The target is a RidA family protein from Actinomycetes.

Target sequence: MRGVSTVVCREQRRRYQAPGERPVERDVIFTPDAPWSPGGSSQAIAHNGLLYVSGQLPIDPATGQMLPRPLNPLFGGGDQAVSAQTRQCLNNVNAICQAAGADLSNAIKLTIYTPMLIEFAGVIDRVYRESFAYDPPARSMIGVNVLQGNALVQIDAIVALN

Starting nanobody, numbered sequentially along the chain: QVQLVESGGGLVQAGGSLRLSCAASGRTESIFAVGWFRQAPGKERDIVAAINLNFGTKYYADSVKGRFTISRDNAKNTVYLQMNSLKPEDTAVYYCNARYFLEGDDDIYESWGQGTQVTVSS

Backbone model:
Amino acid sequence: MRGVSTVVCREQRRRYQAPGERPVERDVIFTPDAPWSPGGSSQAIAHNGLLYVSGQLPIDPATGQMLPRPLNPLFGGGDQAVSAQTRQCLNNVNAICQAAGADLSNAIKLTIYTPMLIEFAGVIDRVYRESFAYDPPARSMIGVNVLQGNALVQIDAIVALN
Amino acid sequence: QVQLVESGGGLVQAGGSLRLSCAASGRTESIFAVGWFRQAPGKERDIVAAINLNFGTKYYADSVKGRFTISRDNAKNTVYLQMNSLKPEDTAVYYCNARYFLEGDDDIYESWGQGTQVTVSS
């Protein structure tokens, strides 16, 4: 006689459920093609046809390392570092969008953060304009004191899923 | 500094297909985006489709989604617009636009082709 107990451990992770009519449903988005921080924020959350993308630091997802910057970017190498970091942030946002079935062209709003707005707004804007040539999203570009890891750029996004 | 030549327009029956080409010459390495626009008689020039050359992302106007496809051939510096399931409403002059930066300048520059006529008959 073998009884099989169907009692299952209560520690199961919540599973993704198909989008539907549940009023509090939110879908967690993950891709190995963008930076991931265990125990930190989700890369993005999908809800009501919108994707809310966490602020992306200029971390190379293949190595897990921040793209380099000079110690003082005003003394040389700053333009190249800011340009490269801006592209990496956008690549990370785009990879997360693609995991949700969208891409950067579906962006509704971008917020761009930099600790050196006056000095590097032009460099950041050039990369932005290259990325959003004909139908750009709404945008804020904001100067801050410091970004995590001494990044020169961070970008978050709200993206349309339909 | 960038020259564009469109080709592939013509007369086609409704439901038919055409493939437009936009060949770029000059400082083609500085181009970061290419767009197709159209202008029907009595209307303004409207964007139809675009491709970002850095990310490969594509944009389509709602009126052409699912029927038109933009693509590129880097080896030939050419961008294509494949137009399927054409409707009389697609009748227009189609223009290619390229956007680029000049070195040391933060302004966006653009070039336009001369246009190619597409006529879709019922």

All structures and binding effects described here were computed, and none was measured.

The first design changed the binder's aspartate 106 to serine, in CDR3, and predicted affinity was lower. Asp106 had formed a salt bridge with the target's Arg126, which a short, neutral serine cannot replace. The variant had no reliable pose, so the lost charge pair was only a likely explanation.

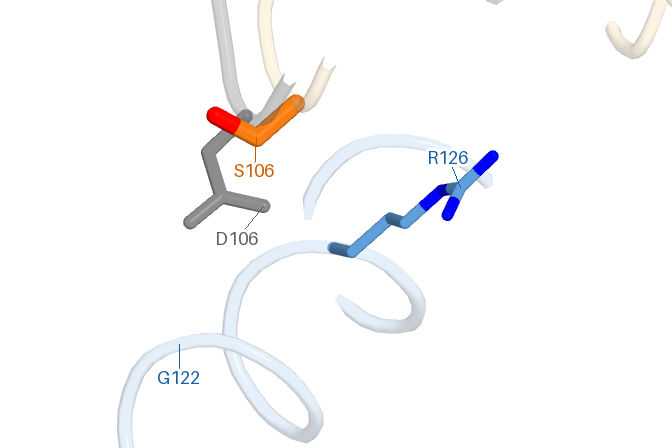
Aspartate 106 to serine near the target's Gly122 and Arg126, with the old side chain gray, the new one orange and target residues blue. Each close-up shows one of several predicted models, with close polar atoms joined by dashes; a bond that most other predictions lack is treated as absent in the text.

Next door, aspartate 105 to glycine left predicted affinity about the same. The binder's Asp105 had hydrogen-bonded to the target's Arg126 through its backbone, which may have made the side chain dispensable, although the new pose was uncertain. The starting nanobody remained the incumbent.

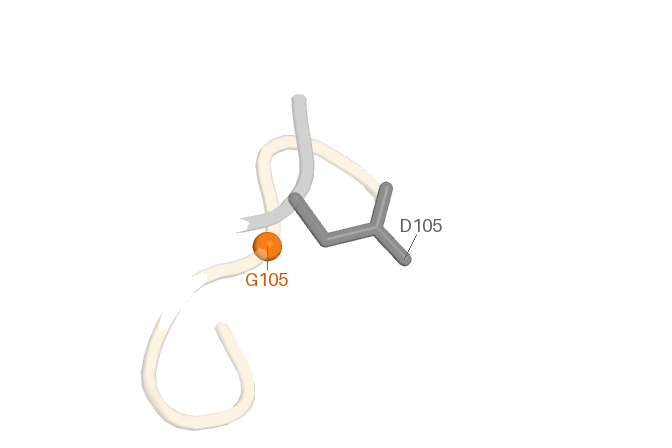
Aspartate 105 to glycine, with no target residue close enough to draw.

In CDR2, asparagine 54 to serine with lysine 58 to threonine made little difference to predicted binding. The old residues had hydrogen-bonded to the target's Glu130 and Ser105, respectively, while their shorter replacements only grazed the surface. Those bonds apparently contributed little here, and neither edit was kept.

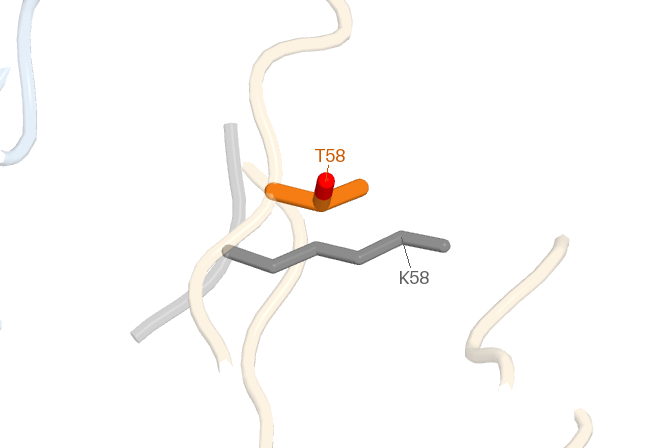
Lysine 58 to threonine, with no target residue within drawing range.

Alanine 33 to methionine, in CDR1, was predicted to weaken binding. Ala33 had rested against the target's Tyr134 and hydrogen-bonded to it through the backbone. Several binder residues surrounded that ring, so methionine may have been too large, but no dependable pose showed this.

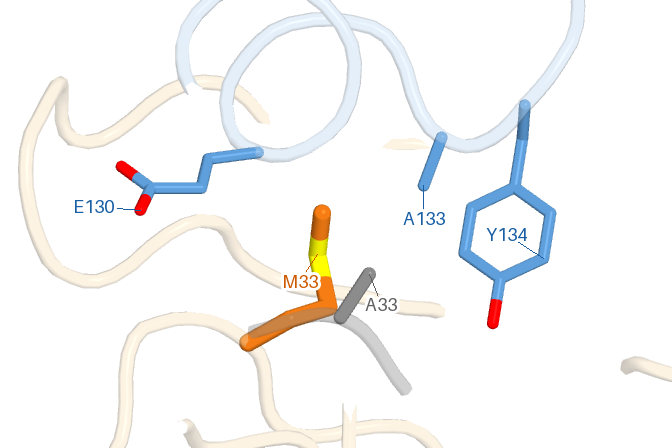
Alanine 33 to methionine beside the target's Glu130, Ala133 and Tyr134.

Predicted affinity was lower for a design combining asparagine 54 to glutamine, tyrosine 59 to phenylalanine and arginine 99 to histidine. Asn54 had bonded to the target's Glu130, and Tyr59 had just brushed its Asp135. In CDR3, Arg99 had lain against the target's Tyr134 and bonded to the backbone of Ala133. Histidine might have lacked that reach, but the pose was unresolved and no single edit could be blamed.

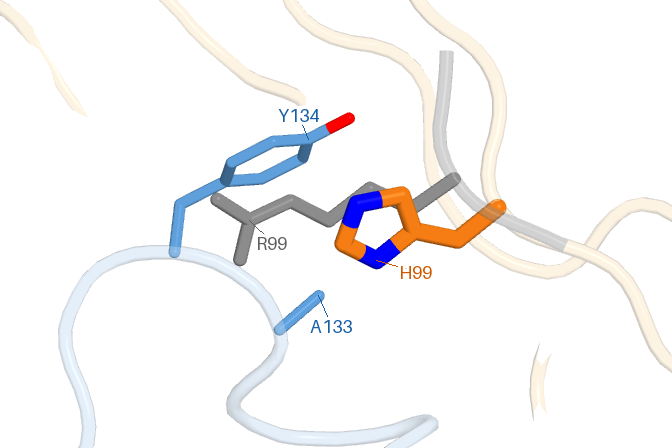
Arginine 99 to histidine near the target's Ala133 and Tyr134.

Arginine 99 to isoleucine, on its own, also lowered predicted affinity. Isoleucine offers a greasy surface but cannot donate a side-chain hydrogen bond to the backbone of the target's Ala133. Though the variant could not be placed reliably, this suggested that the position needed a long side chain with a polar tip.

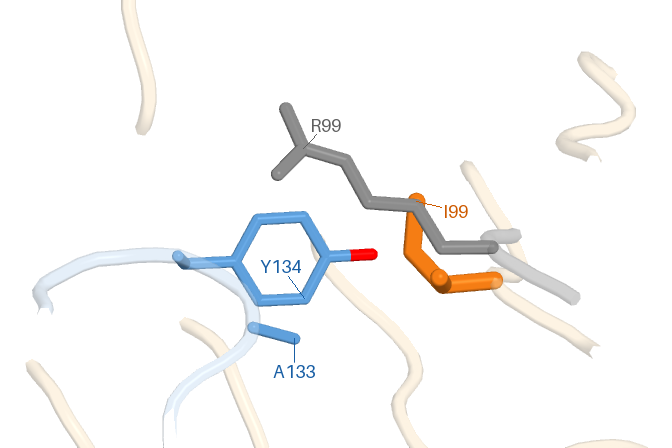
Arginine 99 to isoleucine next to the target's Ala133 and Tyr134.

Glycine 35 to valine, asparagine 52 to histidine and alanine 98 to serine were together predicted to weaken binding. Gly35 had made a backbone hydrogen bond to the target's Tyr134, which Ala98 scarcely touched, and Asn52 had bonded to the backbone of the target's Glu130 and Ser131. Crowding was plausible, since every replacement was larger, but no trustworthy pose emerged.

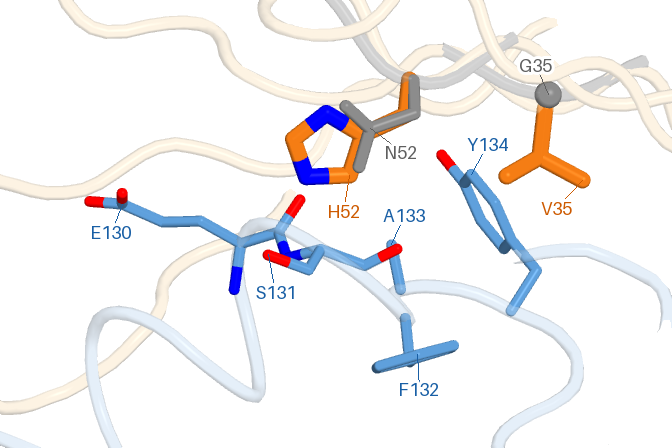
Asparagine 52 to histidine and glycine 35 to valine, laid onto the earlier design's pose, with target residues Glu130 through Tyr134.

With valine 34 to tryptophan and arginine 99 to tyrosine, predicted affinity was lower. Val34 had made only marginal contact with the target's Tyr134. A bulky ring there could have disturbed the nanobody's fold, or the loss of Arg99's bond to the target's Ala133 could have mattered. The uncertain pose left both possibilities open.

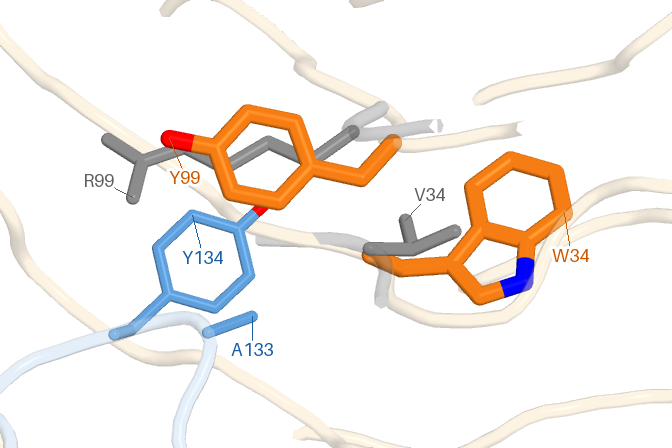
Arginine 99 to tyrosine and valine 34 to tryptophan near the target's Ala133 and Tyr134.

Phenylalanine 101 to tryptophan, in CDR3, was predicted to strengthen binding. Phe101 had lain across the target's helical Arg126, Arg129 and Glu130. Tryptophan gave up Arg129, kept the other contacts and added a hydrogen bond to Glu130, probably because its ring carries an NH donor that phenylalanine lacks. CDR2 contacts also shifted, with Lys58 gaining a backbone bond to the target's Asp103. This design became the incumbent.

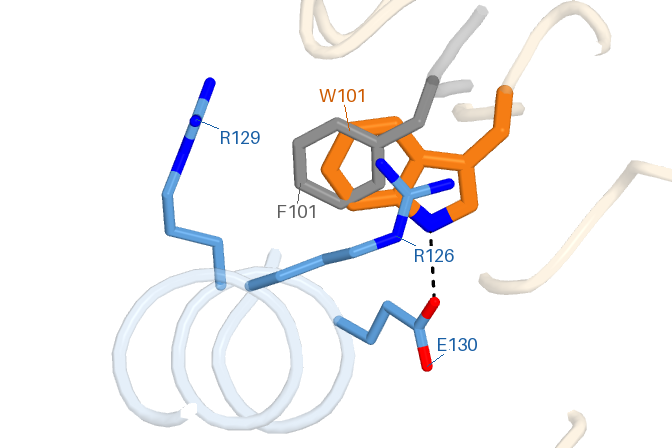
Phenylalanine 101 to tryptophan with the target's Arg126, Arg129 and Glu130.

Changing aspartate 105 to proline and aspartate 106 to tyrosine gave a much lower predicted affinity. Asp105 now hardly reached the target's Arg126, but Asp106 still formed its salt bridge. Tyrosine removed that charge and proline restricted the loop's backbone, either of which could have hurt. The model offered no firm pose.

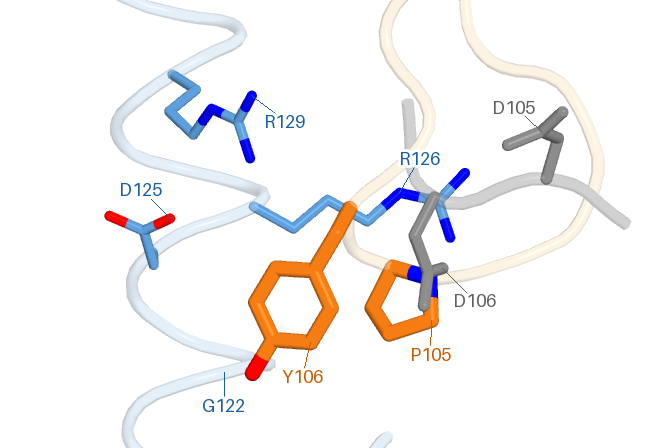
Aspartate 106 to tyrosine and aspartate 105 to proline near the target's Asp125, Arg126 and Arg129.

For lysine 58 to arginine, predicted affinity was higher. Both residues used their backbone to bond to the target's Asp103 and Ser105, so the position's own contacts did not explain the gain. The binder's neighbouring Tyr59 picked up a hydrogen bond to the target's Asp135, which may have helped. Arg58 joined the incumbent.

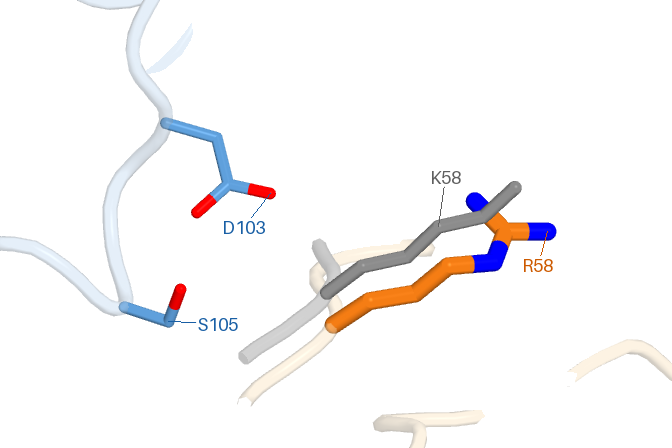
Lysine 58 to arginine beside the target's Asp103 and Ser105.

Asparagine 54 to tryptophan was predicted to weaken binding greatly. In the incumbent, Asn54 only skimmed the target's Arg87 and Glu130. The large ring may not have fitted beside the binder's Phe55, which already covered the target's Arg87, Leu90, Asn91 and Ser131, but the variant's pose was unreliable.

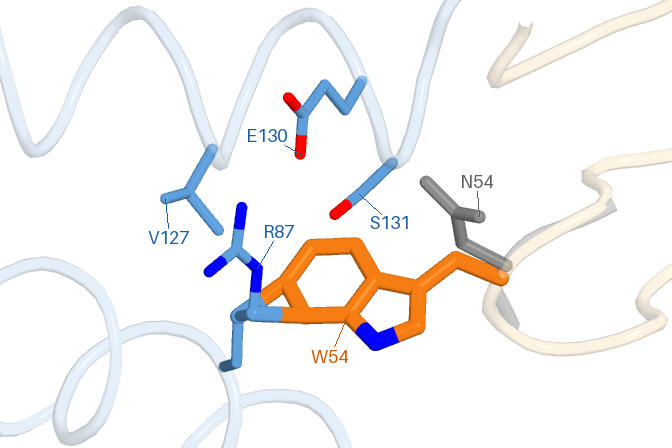
Asparagine 54 to tryptophan among the target's Arg87, Val127, Glu130 and Ser131.

Pairing asparagine 54 to tryptophan with phenylalanine 55 to leucine raised predicted affinity. Trp54 settled against the target's Arg87, Leu90, Glu130 and Ser131, hydrogen-bonding to Ser131 and taking over much of Phe55's former patch. Leu55 lay against the target's Leu90, Asn91, Asn94 and Leu104, with a backbone bond to Asn94. The smaller leucine apparently made room for the tryptophan, although it was never tried alone. Both edits were carried forward, despite the loss of Tyr59's bond to the target's Asp135.

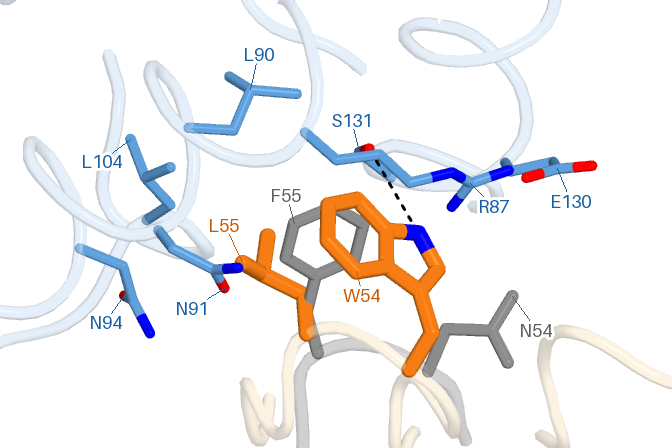
Phenylalanine 55 to leucine and asparagine 54 to tryptophan with target residues including Arg87, Leu90, Asn94, Leu104 and Ser131.

The next design carried glycine 56 to lysine, arginine 99 to lysine and aspartate 107 to glutamate, and its predicted affinity was higher. Lys99, long and tipped with a donor like arginine, preserved the contacts with the target's Ala133 and Tyr134. Lys56 only brushed the target's Gln98 and Asp103, and position 107 had no steady contact before or after. The contacts did not account for the improvement, and all three edits entered the incumbent together.

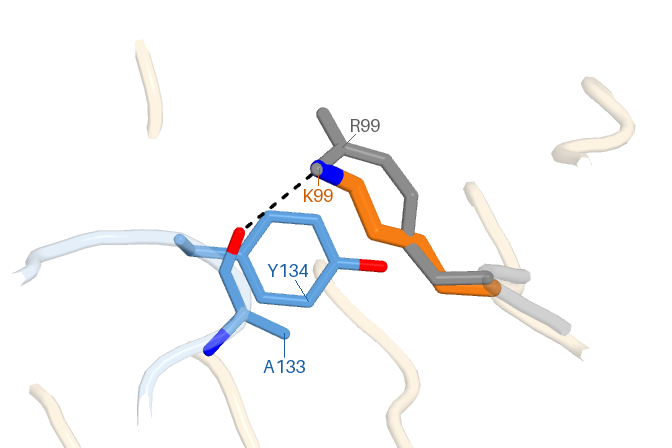
Arginine 99 to lysine beside the target's Ala133 and Tyr134.

Predicted affinity was far lower after arginine 58 to lysine, asparagine 97 to aspartate and isoleucine 108 to tyrosine. Lys58 lost the backbone bond to the target's Asp103, and Tyr108 lost isoleucine's packing against the target's Arg129. In CDR3, Asp97 kept asparagine's contacts with the target's Tyr134, but placed a charge in a probably sheltered spot. The binder's Asp106 also lost its salt bridge to Arg126, while Glu107 gained one to Arg129. The drop could not be assigned to any one edit.

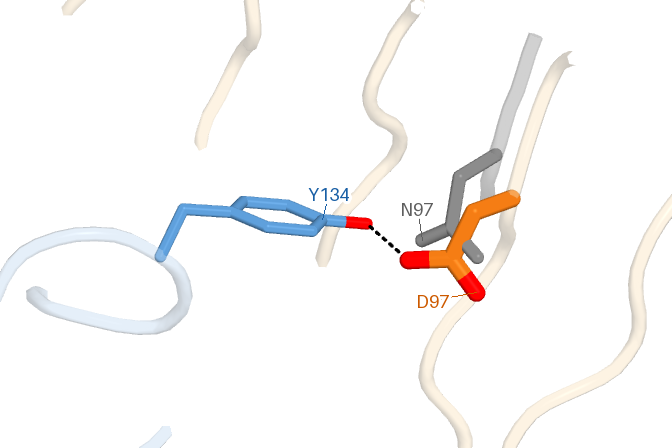
Asparagine 97 to aspartate next to the target's Tyr134.

Tryptophan 54 to tyrosine with asparagine 97 to isoleucine was predicted to weaken binding sharply. Tyrosine offered a smaller ring to the target's patch around Leu90 and Ser131, and isoleucine could not reproduce Asn97's side-chain hydrogen bond to the target's Tyr134. Either might have been costly, and the pose was too uncertain to say more.

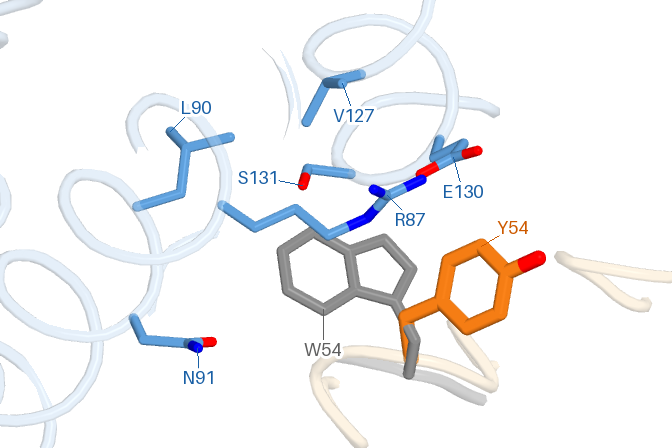
Tryptophan 54 to tyrosine with target residues including Arg87, Leu90, Glu130 and Ser131.

Isoleucine 108 to glutamate lowered predicted affinity. Packing against the target's Arg129 gave way to a salt bridge, and the binder's Leu55 lost its backbone bond to the target's Asn94. An exposed charge pair competes with water, so it may have been worth less than the hydrophobic contact it replaced.

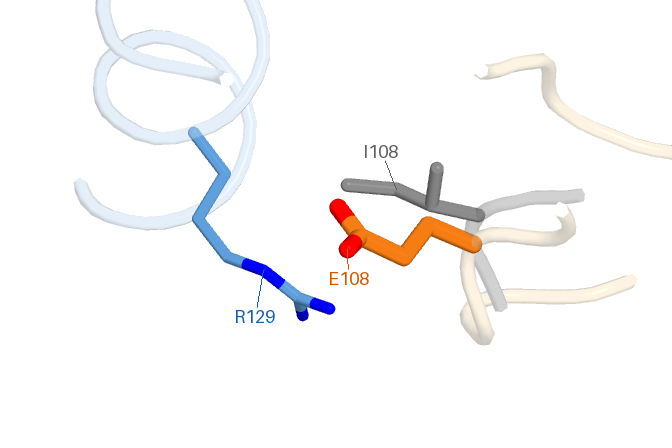
Isoleucine 108 to glutamate beside the target's Arg129.

The best design overall was the incumbent carrying Trp54, Leu55, Lys56, Arg58, Lys99, Trp101 and Glu107. Its predicted affinity was far higher than the starting nanobody's, and its interface was modelled with confidence.

Its sequence: QVQLVESGGGLVQAGGSLRLSCAASGRTESIFAVGWFRQAPGKERDIVAAINLWLKTRYYADSVKGRFTISRDNAKNTVYLQMNSLKPEDTAVYYCNAKYWLEGDDEIYESWGQGTQVTVSS

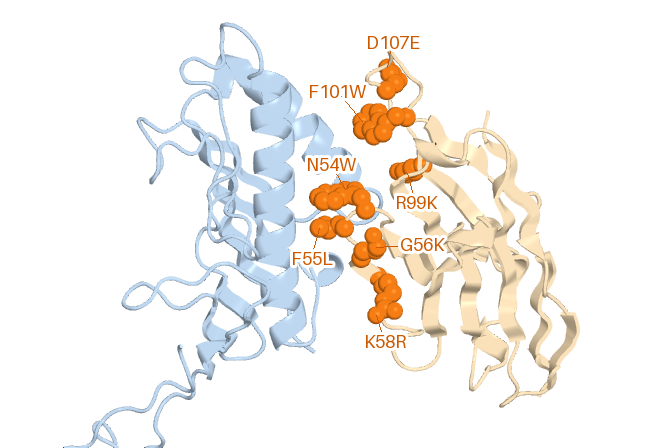
The whole final complex, with the target pale blue, the binder pale orange and side chains differing from the start as orange spheres.

For this target, the predictions favor a close fit around its Tyr134, supplied by the binder's small Ala33, Gly35 and Ala50, hydrophobic framework residues Phe37 and Ile47, and polar Asn97. Binder position 99 appears to need a long donor, lysine or arginine, to reach the backbone of the target's Ala133. Along the target's helix, they favor the binder's Asp106 opposite Arg126, Trp101 against Glu130 and Ile108 against Arg129. In CDR2, they favor Trp54 paired with Leu55 over the target's Leu90 patch, Asn52 bonding to the target's backbone, and Arg58 beside its Asp103 and Ser105. They argue against added bulk around the target's Tyr134 and, in the binder, against removing the charge at 106, placing glutamate at 108, or putting tryptophan at 54 while phenylalanine remains at 55.